The starting design is a 65-residue helical minibinder set against an L,D-TPase catalytic domain-containing protein from Pseudomonadota.

Target sequence: MGFFEQAAAASGRLLLFDAKSPDRWPDEGWNHFAICASLIAASPALAGEKVDLVLVEKSKRQLRLVGDGGRALRSYRIALGGDPIGHKQQEGDERTPEGRYVLDWRNANSAAYKSIHISYPNANDEAAAKARAVDPGGSIMIHGQPNGLRWLGWLLQLVDWTDGCIAVTDSDMDEIWAMVANGTPIEIRR

Starting binder: MVHLSREQRARLLAVFLLLRRYFGVGDDEIARMRREFFRQARQNPRVARYFFRFARRFIREFLSR

Modelled complex:
Amino acid sequence: MGFFEQAAAASGRLLLFDAKSPDRWPDEGWNHFAICASLIAASPALAGEKVDLVLVEKSKRQLRLVGDGGRALRSYRIALGGDPIGHKQQEGDERTPEGRYVLDWRNANSAAYKSIHISYPNANDEAAAKARAVDPGGSIMIHGQPNGLRWLGWLLQLVDWTDGCIAVTDSDMDEIWAMVANGTPIEIRR
Amino acid sequence: MVHLSREQRARLLAVFLLLRRYFGVGDDEIARMRREFFRQARQNPRVARYFFRFARRFIREFLSR
């Protein structure tokens, strides 16, 4: 949720989802606790289900967690690098990579809210960069929002503002963090 | 103290005017957001760089409406 929707949510338990009848909310402390539990509890079925692939479709600004049999478990809105069309070819080009990679390591204490490393550049990327005599770049992550810009909230998801990383909201990053294991493949399509 | 160019100050203003116009953000909230921007940019110069990357794209998207 963005800053404005977060402000509405932060008005306490007034996020009753169903504003048509206040008398449906006389259940005391239980309803408050149950609401919090529902928001915290990922579905046990999804928490137990293995993510086989992270699929990014750049043109749709979409990242999906894909389980057994190709089943879409989760879908998230993403922001890309500032030059979002085409495969990353060199350091500084603000492009988000395209191709197949591995989510190989992660950092809970990164400058953006959590980060998971994408194994760009791969061997093909390095060979292509060498042929062009350029640095292919690196340090391409899936990450949450920068600490210094969290006050923009979901507004950051409306445009492609990164250096080539894939940015999600902090709440979406928490779900990705919990569901995706190191070693999971990622496919980044145009 | 954050030193913004004339162009950067104009872009910052444009973002807040568009937030008011298209997202209904009130003047009190705009003032809080402006203070937060300067507070954060003072602590880390990268904040301003990322903000103006966002601002360029945001202004382009909503100015044409």

All structures and binding outcomes here come from computation, and none from experiment.

The binder covers a largely hydrophobic target helix and its flanking loops. From binder helix 1, L19 and F23 meet target L155, with F23 also reaching W154 and L158. From helix 2, M33, E36 and F37 surround target W151. On helix 3, F51 lies against target L149, W151 and L152, and F54 against L152, L155, L156 and V159. Binder R53 rests on target W161 and forms a salt bridge with D163.

## Step 1: V47L

Binder V47, on helix 3, touches target G148 and L149. Lengthening it to leucine is predicted to weaken binding, so valine stays. L47 also reaches target P146, but the binder shifts and its F23 loses target L158. The extra bulk may disturb the fit elsewhere.

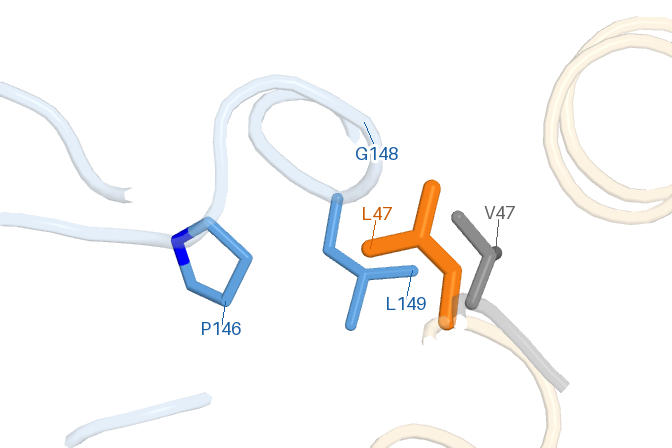
V47L, with the old side chain in gray, the new one in orange, and target P146, G148 and L149 in blue. Throughout, dashed lines are the polar contacts of just the one model drawn; some don't hold up in repeat predictions, and the text doesn't count them.

## Step 2: E29D

Binder E29, on helix 2, has no lasting contact with the target. With aspartate the design ranks about the same, and the change is not kept. D29 is equally unengaged, which probably explains the result, although the pose moves and binder R56 gains a salt bridge to target E94.

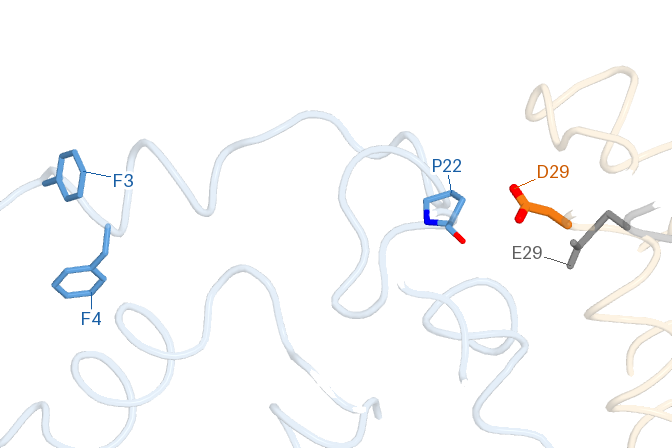
E29D, shown with target F3, F4 and P22.

## Step 3: Y50I

On helix 3, binder Y50 only grazes target L149 and W161. Isoleucine here is predicted to improve binding greatly, giving the best design so far. I50 settles against target P146, L149 and W161, and binder F54 now reaches W161 too. A compact, branched hydrophobe seems to fit between these loop residues better than a long phenol. I50 is carried forward.

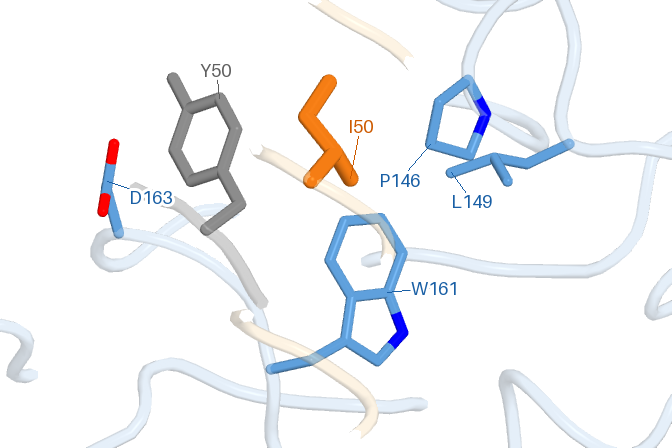
Y50I, with target P146, L149, W161 and D163.

## Step 4: R32F

Phenylalanine replaces binder R32, a helix 2 residue with no consistent target partner. The variant ranks lower and is dropped. F32 only brushes target W151 while the pose moves, so the ring may offer too little to offset the rearrangement.

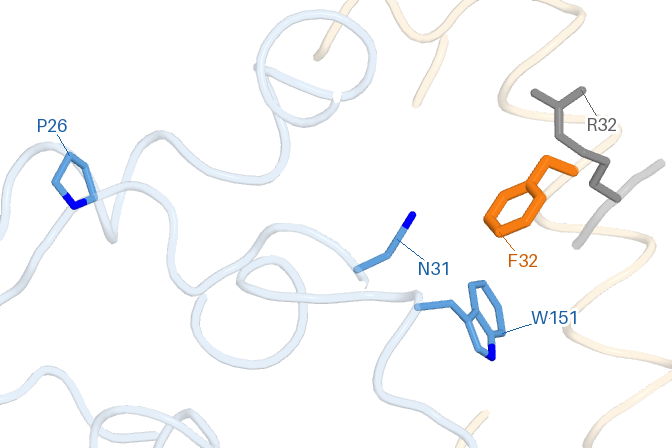
R32F, with target P26, N31 and W151.

## Step 5: F37W/R57K

Binder F37 sits against target W151. Binder R57, on helix 3, touches target G82 and V159, hydrogen-bonds to the G82 backbone and forms a salt bridge with E94. Together the changes are predicted to impair binding, and neither is kept. W37 still meets W151, but binder F51 loses it, perhaps crowded out by the larger ring. K57 retains everything except the salt bridge. This step cannot separate the two effects.

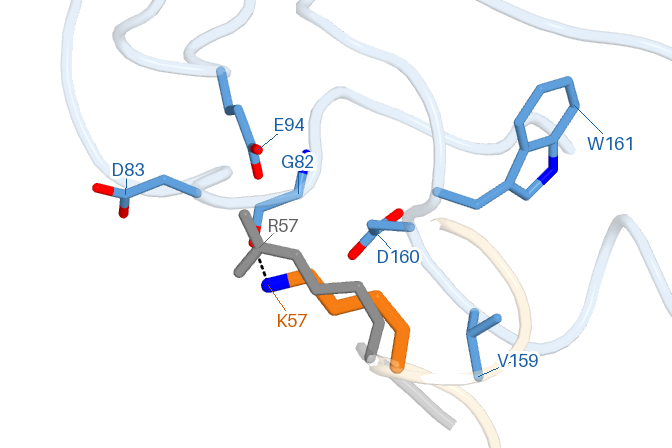
R57K, with target G82, D83, E94, V159, D160 and W161.

## Step 6: F37M

Binder F37, beside target W151, becomes methionine. The result is expected to be a much weaker binder, so F37 stays. M37 still touches W151, but the pose changes and binder E61 loses target V159. A flexible chain probably supports the target's indole less well than a rigid ring.

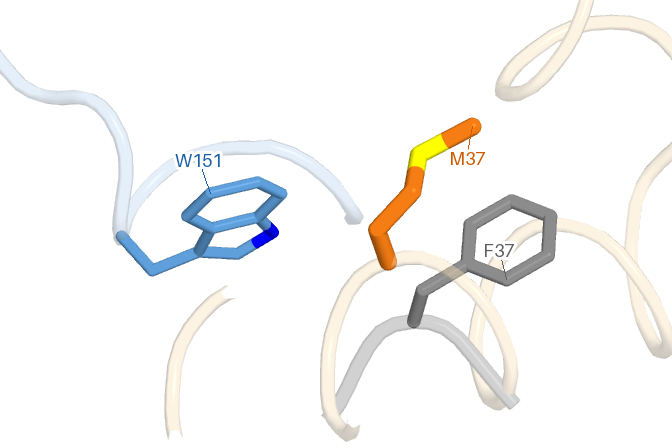
F37M, with target W151.

## Step 7: R53L

In the best design so far, binder R53 lies against target W161. Leucine ranks far lower and is discarded. L53 makes only glancing contact with W161. Arginine's length and flat, charged tip suit a tryptophan face, which may be what leucine cannot reproduce.

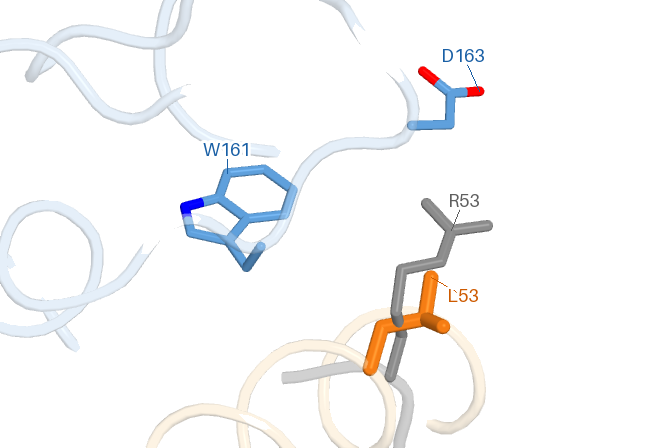
R53L, with target W161 and D163.

## Step 8: F51W

Binder F51 nestles among target L149, W151 and L152. Enlarging it to tryptophan is predicted to weaken binding sharply, and F51 remains. W51 touches the same residues, so the contacts do not explain the loss. A poorer shape match is one possibility.

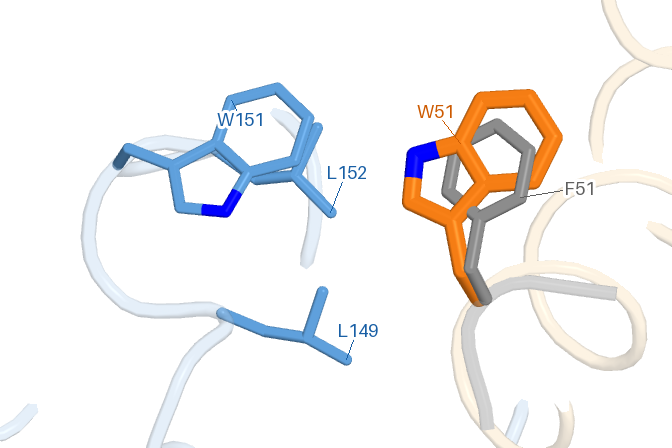
F51W, with target L149, W151 and L152.

## Step 9: F58E

Binder F58, on helix 3, lightly touches target L158 and V159. With glutamate the design ranks far lower and is set aside. The variant cannot be placed reliably on the target, leaving its contacts unknown. A charge may be unwelcome beside this hydrophobic patch, or F58 may support the binder's own fold.

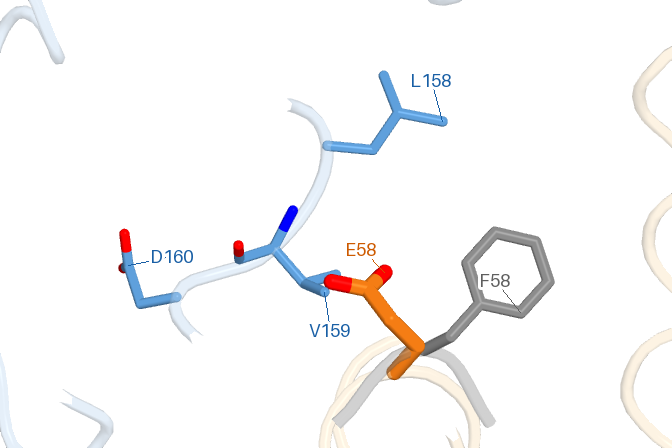
F58E laid onto the earlier design's pose, with target L158, V159 and D160.

## Step 10: E29A/R57K

Binder E29 has no stable target contact, while R57 engages target G82, V159 and E94. The pair leaves predicted binding essentially unchanged and is not adopted. A29 stays unengaged, and K57 again gives up only the E94 salt bridge. That bridge therefore looks dispensable, and F37W becomes the likelier cause of the loss in step 5.

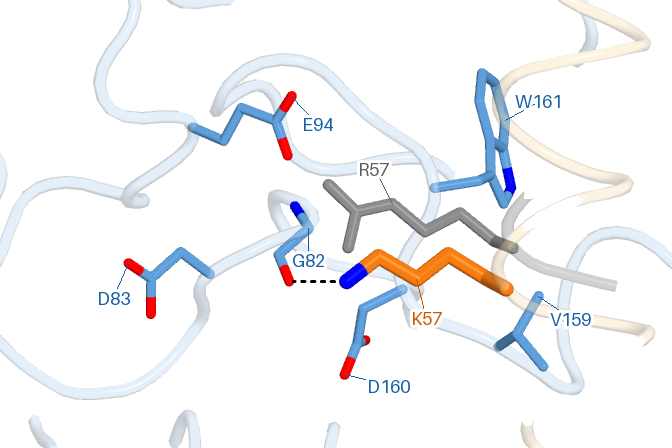
R57K, shown with target G82, E94 and V159 among its neighbours.

## Step 11: R53K/F54Y

Binder R53 and F54 both touch target W161, and F54 also covers L152, L155, L156 and V159. These conservative changes are predicted to impair binding severely, so both are dropped. K53 holds no steady contact. Y54 hydrogen-bonds to the W161 backbone but loses L152. The pose shifts, with binder L19 and M33 leaving target L155 and W151, respectively, for W154. Either the lost arginine or a hydroxyl in a hydrophobic site could be responsible.

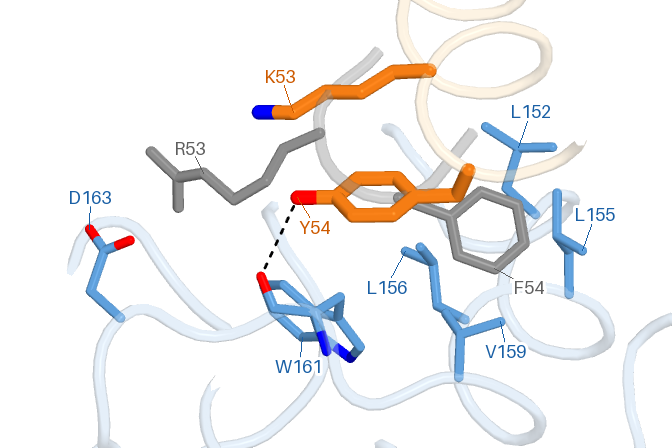
R53K/F54Y, with target L152, L155, L156, V159, W161 and D163.

## Step 12: F51L

Leucine replaces binder F51, which spans target L149, W151 and L152. This variant is expected to be a far weaker binder and is not kept. L51 reaches only L149, and in the altered pose binder F54 loses target W161. Taken with step 8, this suggests a site matched to phenylalanine's size and shape.

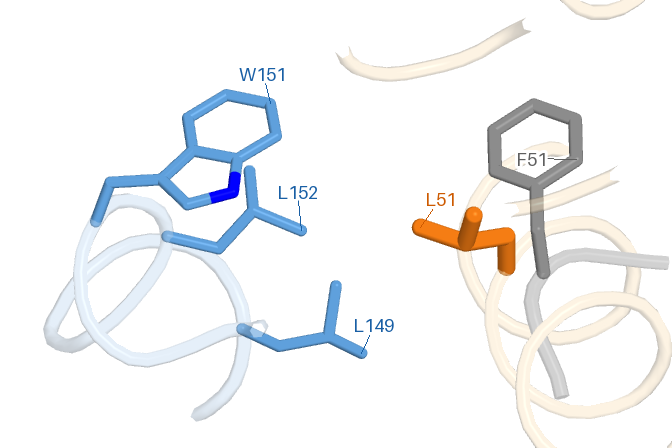
F51L, with target L149, W151 and L152.

## Step 13: R53P/F62Y

Binder R53 rests on target W161, while F62, late in helix 3, has no persistent contact in the best design so far. The double change ranks far lower and is rejected. The pose moves, P53 loses W161, and Y62 merely skims target L158. Proline may also distort the helix. The result fits the other losses at position 53, though F62Y could contribute.

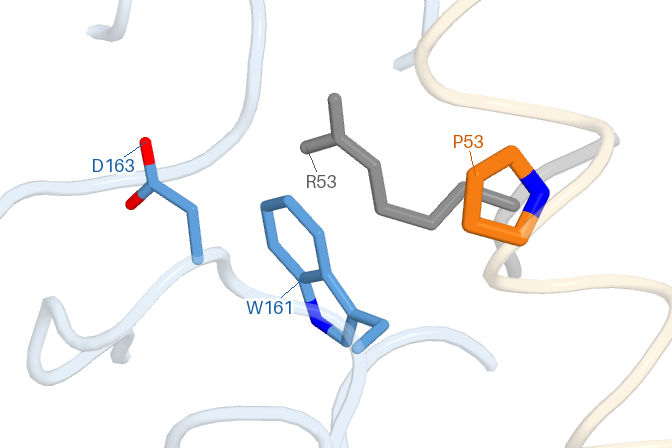
R53P, with target W161 and D163.

## Step 14: E29G/F37V

Both changes fall on binder helix 2, where E29 lacks a steady partner and F37 meets target W151. They are predicted to weaken binding greatly, and neither is retained. G29 remains unengaged and V37 still touches W151, but the binder shifts: its F54 loses target W161, and its R57 trades a backbone hydrogen bond from target G82 to D160. Losing the ring is a plausible cause, as in step 6, though glycine may also loosen the helix.

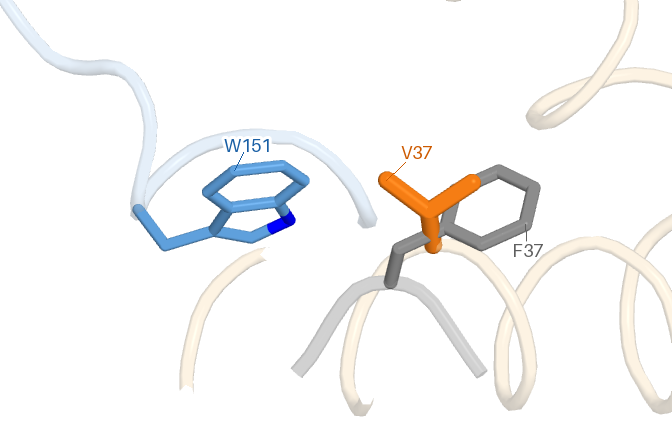
F37V, with target W151.

## Step 15: V25Y/R57A

Binder V25 lies in a loop without regular target contact, and R57 engages target G82, V159 and E94. The pair is predicted to strengthen binding, and both changes are kept. Y25 lightly touches target W154 and L155, while A57 retains only V159. The pose adjusts, bringing binder F23 against L155. Better coverage of the hydrophobic helix may outweigh the lost polar contacts, but neither change can be credited alone.

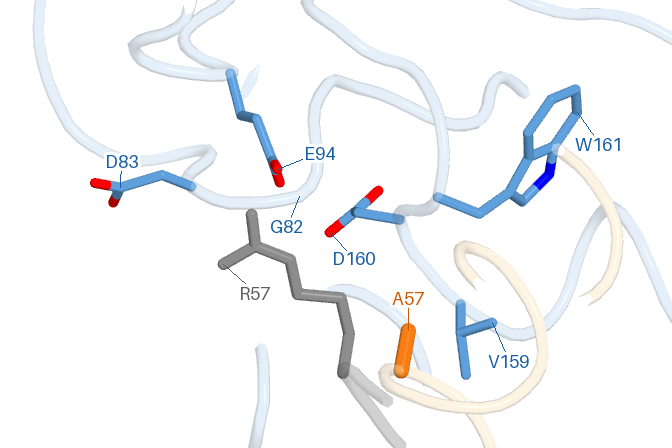
R57A, with target G82, D83, E94, V159, D160 and W161.

## The final design

The best design overall carries V25Y/Y50I/R57A. It ranks far higher than the start, and its interface is predicted with confidence.

Final binder: MVHLSREQRARLLAVFLLLRRYFGYGDDEIARMRREFFRQARQNPRVARIFFRFARAFIREFLSR

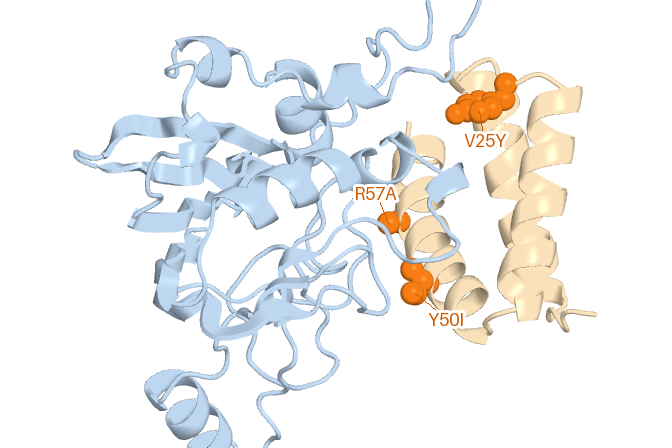
The final complex, with the target in pale blue, the binder in pale orange and the side chains that differ from the start as orange spheres.

## What this target wants

The predictions favor closely fitted hydrophobic side chains along the target's surface from L149 to W161. The clearest gain comes from isoleucine at binder position 50, between target P146, L149 and W161. Phenylalanine is preferred at binder 37 and 51, around target W151, over every larger or smaller replacement tried. Arginine is favored at binder 53, against target W161. Binder F54, L19 and F23 cover the target's helical leucines, although none is changed alone.

Binder position 29 tolerates aspartate or alanine, and the salt bridge from 57 appears optional, with alanine there favored in combination with tyrosine at 25. The predictions argue against leucine at binder 47, phenylalanine at 32 and glutamate at 58, and, less directly, against tyrosine at 54 and proline or glycine within the helices.